Scientist: The target is the outer membrane protein AlkL from Ectopseudomonas oleovorans: NENYPAKSAGYNQGDWVASFNFSKVYVGEELGDLNVGGGALPNADVSIGNDTTLTFDIAYFVSSNIAVDFFVGVPARAKFQGEKSISSLGRVSEVDYGPAILSLQYHYDSFERLYPYVGVGVGRVLFFDKTDGALSSFDIKDKWAPAFQVGLRYDLGNSWMLNSDVRYIPFKTDVTGTLGPVPVSTKIEVDPFILSLGASYVF

The starting minibinder is: SRLREKLRKALRKFLDRIADLVDELNEEEERIEEEMGGEEKEEAKEKLPEKAVELFLAISADFMASVFAALYNQ

In silico complex, binder last:
């Protein structure tokens, strides 16, 4: 069996690789036009703090260079803070969020001990445990998005590898709620980058 | 080379199909939310990930088959 040695040169068809990472989520948010009671409120913005979380993935190698990967993480907390024309609102809302991503990856095996890879996939960003702030009845829509990644694994021996990865998940979603009796809606472009560093094990 | 161009074409098609899948999933989810309620809505939303997995794997398999065909005909 190709897995008889603890770690042979490169990956083999049928290998499973599990990864455990510390990840930091960087959000490049951009707010669309804010609709307040059917009229636009210009120059409105929000900010979302960056967050650190734990992420996991499992990859199955369909060949020595190609894998299918499933990625999830412990939900991060997005805290929306009013900016520009709505800075006086302070904390607008909060929500837990996390992606689930299925990707096809190509792993490059021409270097000694070093295995760069790229991937393309489809993900779903889920929002849950929504908390009102200045915005009441806060809602934010789950979205499907493409996902792109580049990563690097370094062979540590004995089936362990060091892993580093950047994932990019471009998406725009809908936010709704009320300010007092007045309905509010907008779109927010989130576009997170997820930087991950951790360890992988080859079974 | 002719091989490089065939591979580039296969990759472009793959990326286009992934973009189309994402659009379809979002459009279908929007329809479910607008046109359904109660248990029917929740059941339909739960089936969407299954569809996403099936289609992604099929798109990926087609891509890999295209790459294999390009290499075999060399």

All structures and binding effects here come from computation, not measurement.

Would F14R, D16N and E29D be a step backward for this binder? Its Phe14 rests on target Leu104 and Val120, while Asp16 has no steady contact. Glu29 forms a salt bridge with target Arg124 and a hydrogen bond to Trp144, but sits near the like-charged Asp142.

Colleague: Yes, predicted binding worsens, so the start remains our reference. Arg14 finds no steady partner, and Asp29 keeps only the salt bridge. Losing an aromatic ring from a hydrophobic patch may be the cost, though no substitution is isolated.

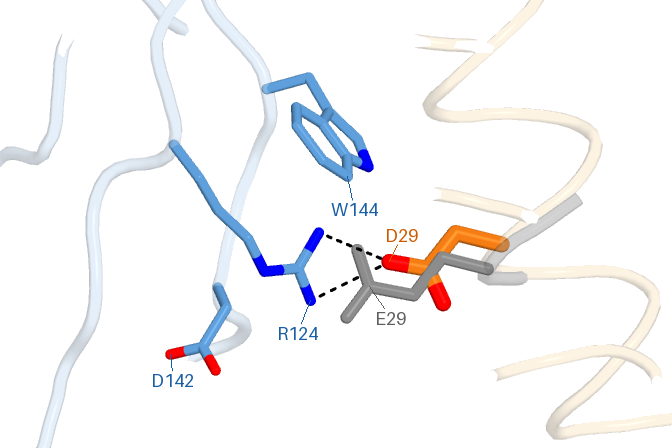
E29D with target Arg124, Asp142 and Trp144, showing the old side chain in gray, the new in orange and target residues in blue. Only one of the repeated predictions is pictured each time, with dashes for its possible hydrogen bonds; a bond that most other predictions lack is treated as absent in the text.

Scientist: Binder Leu48 and Pro49 both touch target Trp144. Is the L48A, P49Y variant a stronger binder?

Colleague: No, it's predicted to be far weaker, with no reliable placement. Shrinking one side chain and enlarging its neighbor may spoil the fit around that tryptophan.

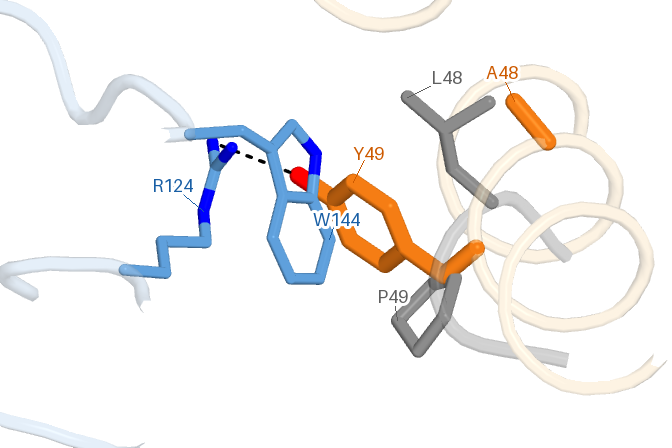
L48A and P49Y with target Arg124 and Trp144.

Scientist: Verdict on L25W, V53W and M64W? The original residues meet target Trp144, Leu102 and Ile66, respectively.

Colleague: Highly detrimental in the prediction. The binding geometry becomes uncertain, perhaps because the tryptophans together are too bulky.

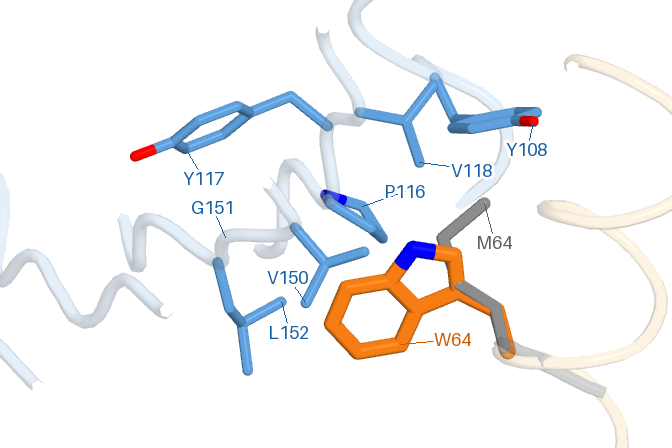
M64W with target Tyr108, Val118 and Leu152, binders superimposed.

Scientist: Binder Val53 touches target Leu102, and Ser60 touches target Leu104. True or false: compared with the reference, V53R with S60W changes binding very little.

Colleague: False; modelled binding deteriorates sharply, leaving no trustworthy pose. A charge and a large ring probably fit poorly against these leucines.

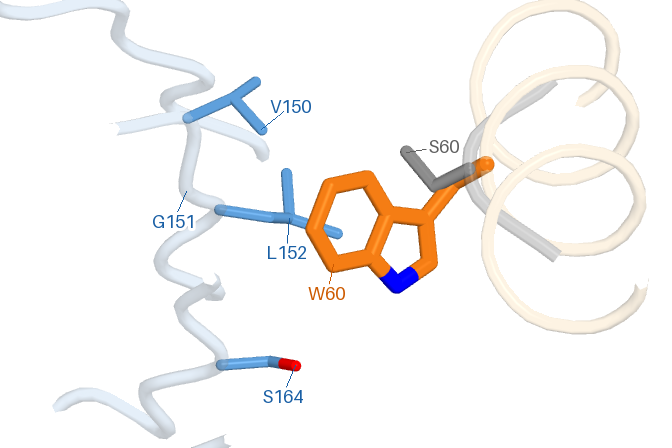
S60W with target Val150, Leu152 and Ser164, binders superimposed.

Scientist: Assume V22L, M36G and A69E are introduced. Binder Val22 nestles against target Trp144, Ala145 and Pro146; the others lack steady contacts. Is binding predicted to drop?

Colleague: Yes, it's predicted to drop steeply. No dependable complex emerges to explain why, although leucine could crowd the valine's niche.

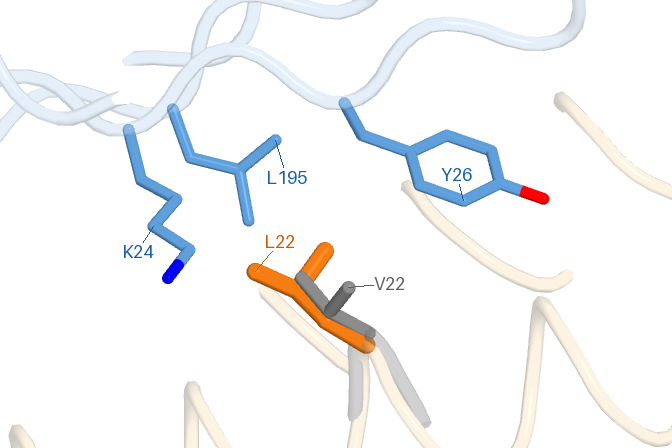
V22L with target Lys24, Tyr26 and Leu195, binders superimposed.

Scientist: Is binding gained or reduced with E29Y, L48F and F56W? Binder Glu29 pairs with target Arg124, Leu48 touches target Trp144, and Phe56 spans target Leu102, Ser103, Leu104, Gly121 and Val122.

Colleague: Greatly reduced, as computed, and the placement is unresolved. Removing the charge while enlarging packed side chains plausibly disrupts the fit.

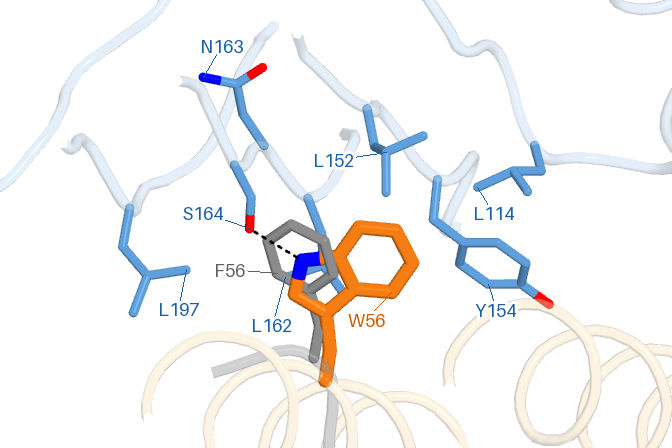
F56W with target Leu152, Tyr154 and Leu162, binders superimposed.

Scientist: Binder Asn26 hydrogen-bonds to the backbone of target Trp144, while Phe63 and Met64 touch target Leu104 and Ile66. Would N26I, F63V and M64F be a step backward?

Colleague: Yes, expected binding worsens greatly, without a convincing pose. Isoleucine's side chain cannot make that hydrogen bond, which may contribute.

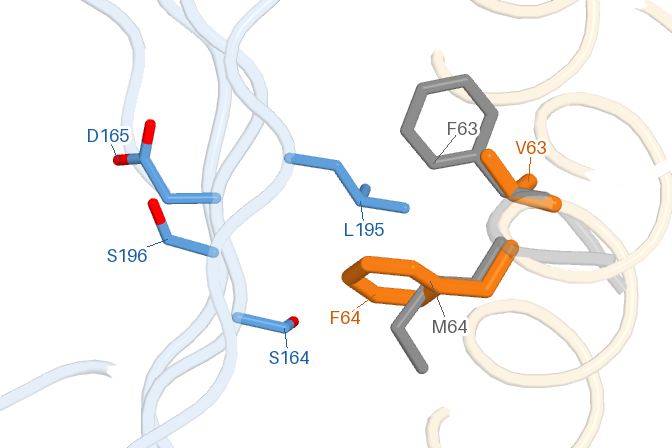
F63V and M64F with target Ser164, Asp165 and Leu195, binders superimposed.

Scientist: Is the E29D, E33D variant a stronger binder? Glu29 engages target Arg124 and Trp144 near Asp142; binder Glu33 has no steady partner.

Colleague: Yes, it's predicted to be stronger and becomes the reference. Asp29 loses the hydrogen bond but keeps the salt bridge and avoids target Asp142, possibly easing repulsion. Asp33 grazes target Lys141, and binder Lys45 now approaches target Arg124. This suggests the first design suffered from something besides E29D.

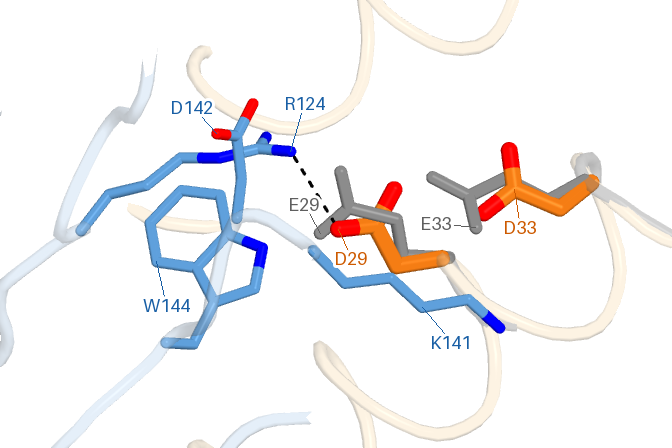
E29D and E33D with target Arg124, Lys141, Asp142 and Trp144.

Scientist: Verdict on K45H and P49A? Lys45 is near the like-charged target Arg124, and Pro49 lies against target Trp144.

Colleague: Neutral by prediction, so the reference stays. Both new residues only brush those partners, and binder Leu48 leaves the tryptophan. Reduced repulsion may offset lost packing.

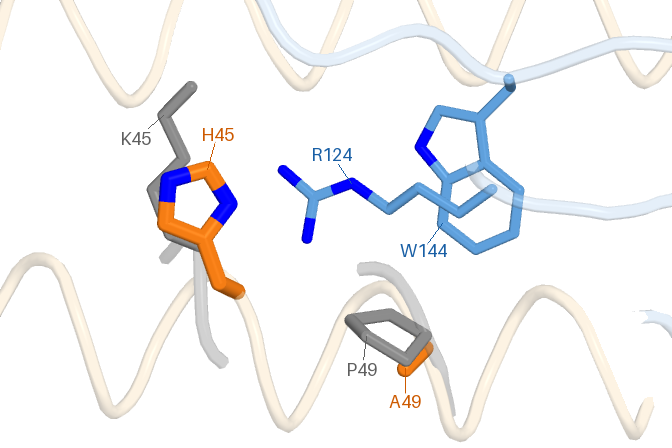
K45H and P49A with target Arg124 and Trp144.

Scientist: Binder Leu15 touches target Val120, Asn26 bonds to target Trp144, and Phe56 covers the patch around target Leu102. True or false: L15I, N26D and F56R change binding very little.

Colleague: False; predicted binding deteriorates severely, with no settled arrangement. Aspartate lacks asparagine's hydrogen-bond donor, and arginine brings charge to a hydrophobic surface; either could hurt.

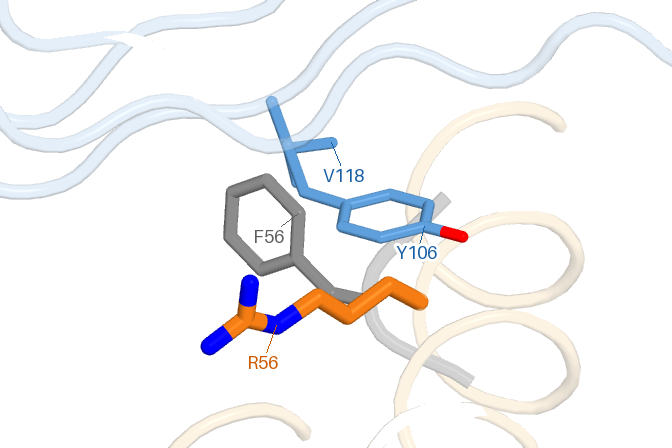
F56R with target Tyr106 and Val118, binders superimposed.

Scientist: Assume L21F, V22F and F56N are introduced. Leu21 grazes target Val122, Val22 sits against target Trp144 through Pro146, and Phe56 covers that same patch. Is binding predicted to drop?

Colleague: Yes, a large drop is predicted, and the pose is unreliable. Crowding at binder position 22 and lost aromatic packing at 56 are plausible causes.

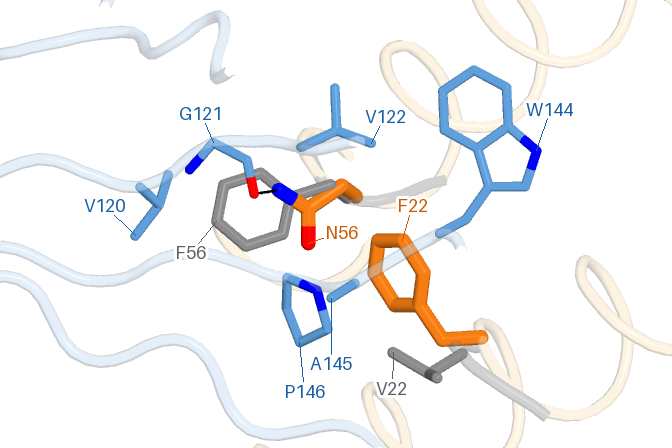
V22F and F56N with target Val120, Val122 and Trp144, binders superimposed.

Scientist: Is binding gained or reduced with D33E, K45E and A69E? Asp33 brushes target Lys141, Lys45 is near target Arg124, and Ala69 lacks steady contact.

Colleague: Neither; computed binding is about level, and we keep the reference. Glu33 forms a salt bridge with target Lys141, while Glu45 and Glu69 have no steady partners. Binder Leu48 and Pro49 lose target Trp144, perhaps cancelling the electrostatic benefit.

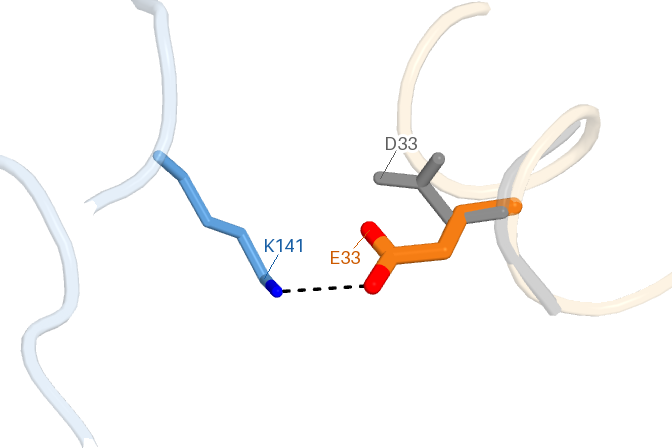
D33E with target Lys141.

Scientist: Would N26D and A52F be a step backward? Both original residues touch target Trp144, with Asn26 supplying the bond to its backbone.

Colleague: Yes, modelled binding is far worse, with no credible placement. Losing the donor or crowding the tryptophan could explain it.

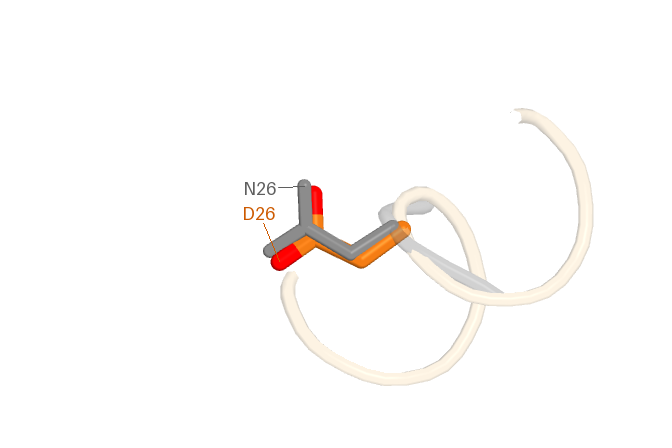
N26D with binders superimposed and no target residue close enough to draw.

Scientist: Binder Asp16, Glu30 and Ala69 all lack steady target contacts. Is the D16N, E30D, A69E variant a stronger binder?

Colleague: Yes, stronger in the prediction, making it the new reference. Asp30 gains a salt bridge with target Lys141, while Asn16 and Glu69 remain unengaged. That bridge may help, but it isn't isolated, and the design in which Glu33 reaches the same lysine shows no gain.

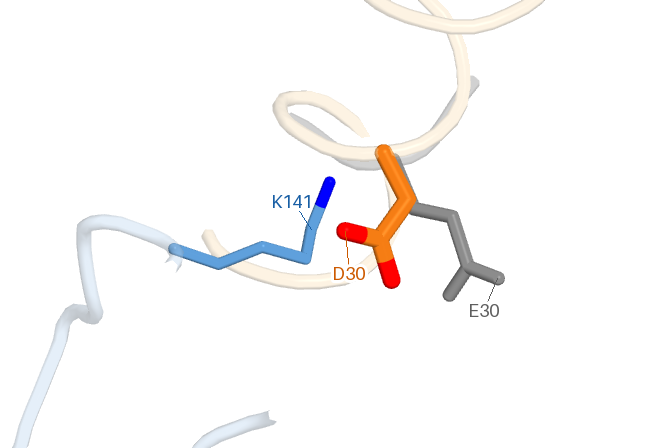
E30D with target Lys141.

Scientist: Verdict on L25S, F63E and M64V? The current residues lie against target Trp144, Leu104 and Ile66, respectively.

Colleague: Neutral, as modelled, so they aren't carried forward. Each replacement keeps its partner, suggesting these positions don't require large hydrophobic side chains.

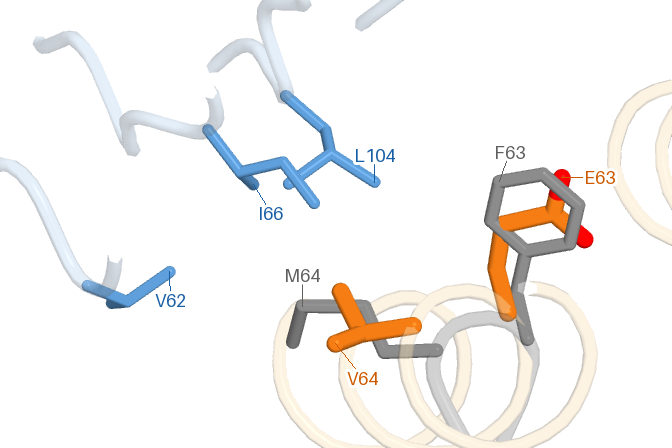
F63E and M64V with target Val62, Ile66 and Leu104.

Scientist: True or false: A10V, R31E and P49A change binding very little. Of the original residues, only Pro49 has a steady contact, with target Trp144.

Colleague: True, by prediction, and the reference stands. Val10 and Glu31 stay unengaged, and Ala49 only skims the tryptophan. Again, the proline's packing seems dispensable.

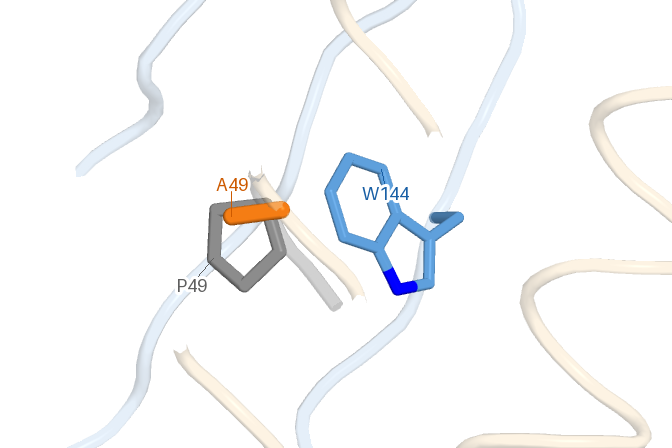
P49A with target Trp144.

Scientist: Assume I18V, A19L and E43K are introduced. Ile18 grazes target Gly121; binder Ala19 and Glu43 lack steady contacts. Is binding predicted to drop?

Colleague: No, it's predicted to rise, and this becomes the reference. Val18 settles against target Val120 and Leu19 reaches target Pro146, while Lys43 has no steady partner. Broader hydrophobic coverage probably helps, although binder Leu48 loses target Trp144.

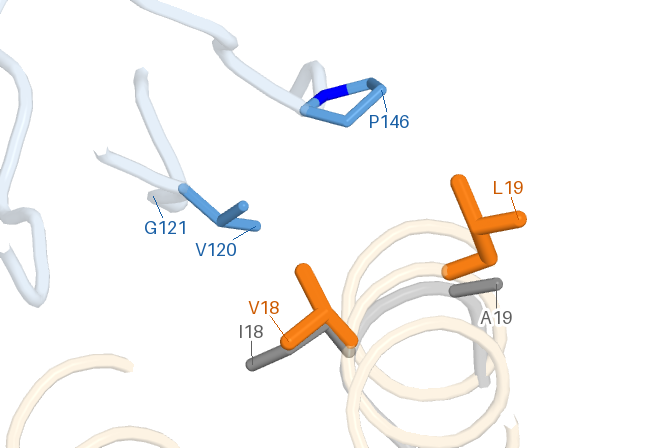
I18V and A19L with target Val120, Gly121 and Pro146.

Scientist: Which design is best overall?

Colleague: That one, with far better predicted binding than the start. It carries D16N, I18V, A19L, E29D, E30D, E33D, E43K and A69E: SRLREKLRKALRKFLNRVLDLVDELNEEDDRIDEEMGGEEKEKAKEKLPEKAVELFLAISADFMASVFEALYNQ

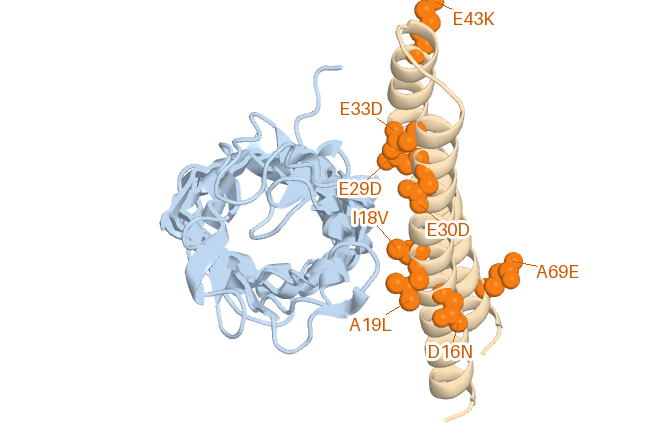
The whole final complex, with the target pale blue, the binder pale orange and side chains differing from the start as orange spheres.

Scientist: What does this target want from a binder?

Colleague: The predictions favor closely fitted hydrophobic side chains across its strands. Binder Phe14, Leu15 and Val18 cover target Val120; binder Val53 and Phe56 cover the patch around target Leu102; and binder Leu19, Val22 and Ala52 fit along target Trp144 through Pro146. They also favor Asn26 for its bond to the target backbone, and short acidic side chains at binder positions 29 and 30, facing target Arg124 and Lys141.

Binder positions 25, 49, 63 and 64 appear to tolerate some smaller or more polar residues. The predictions disfavor designs that add bulk at 22, 52 or 60, put arginine at 14, 53 or 56, or replace Asn26 or Phe56. Because the substitutions come in groups, these individual preferences remain inferences.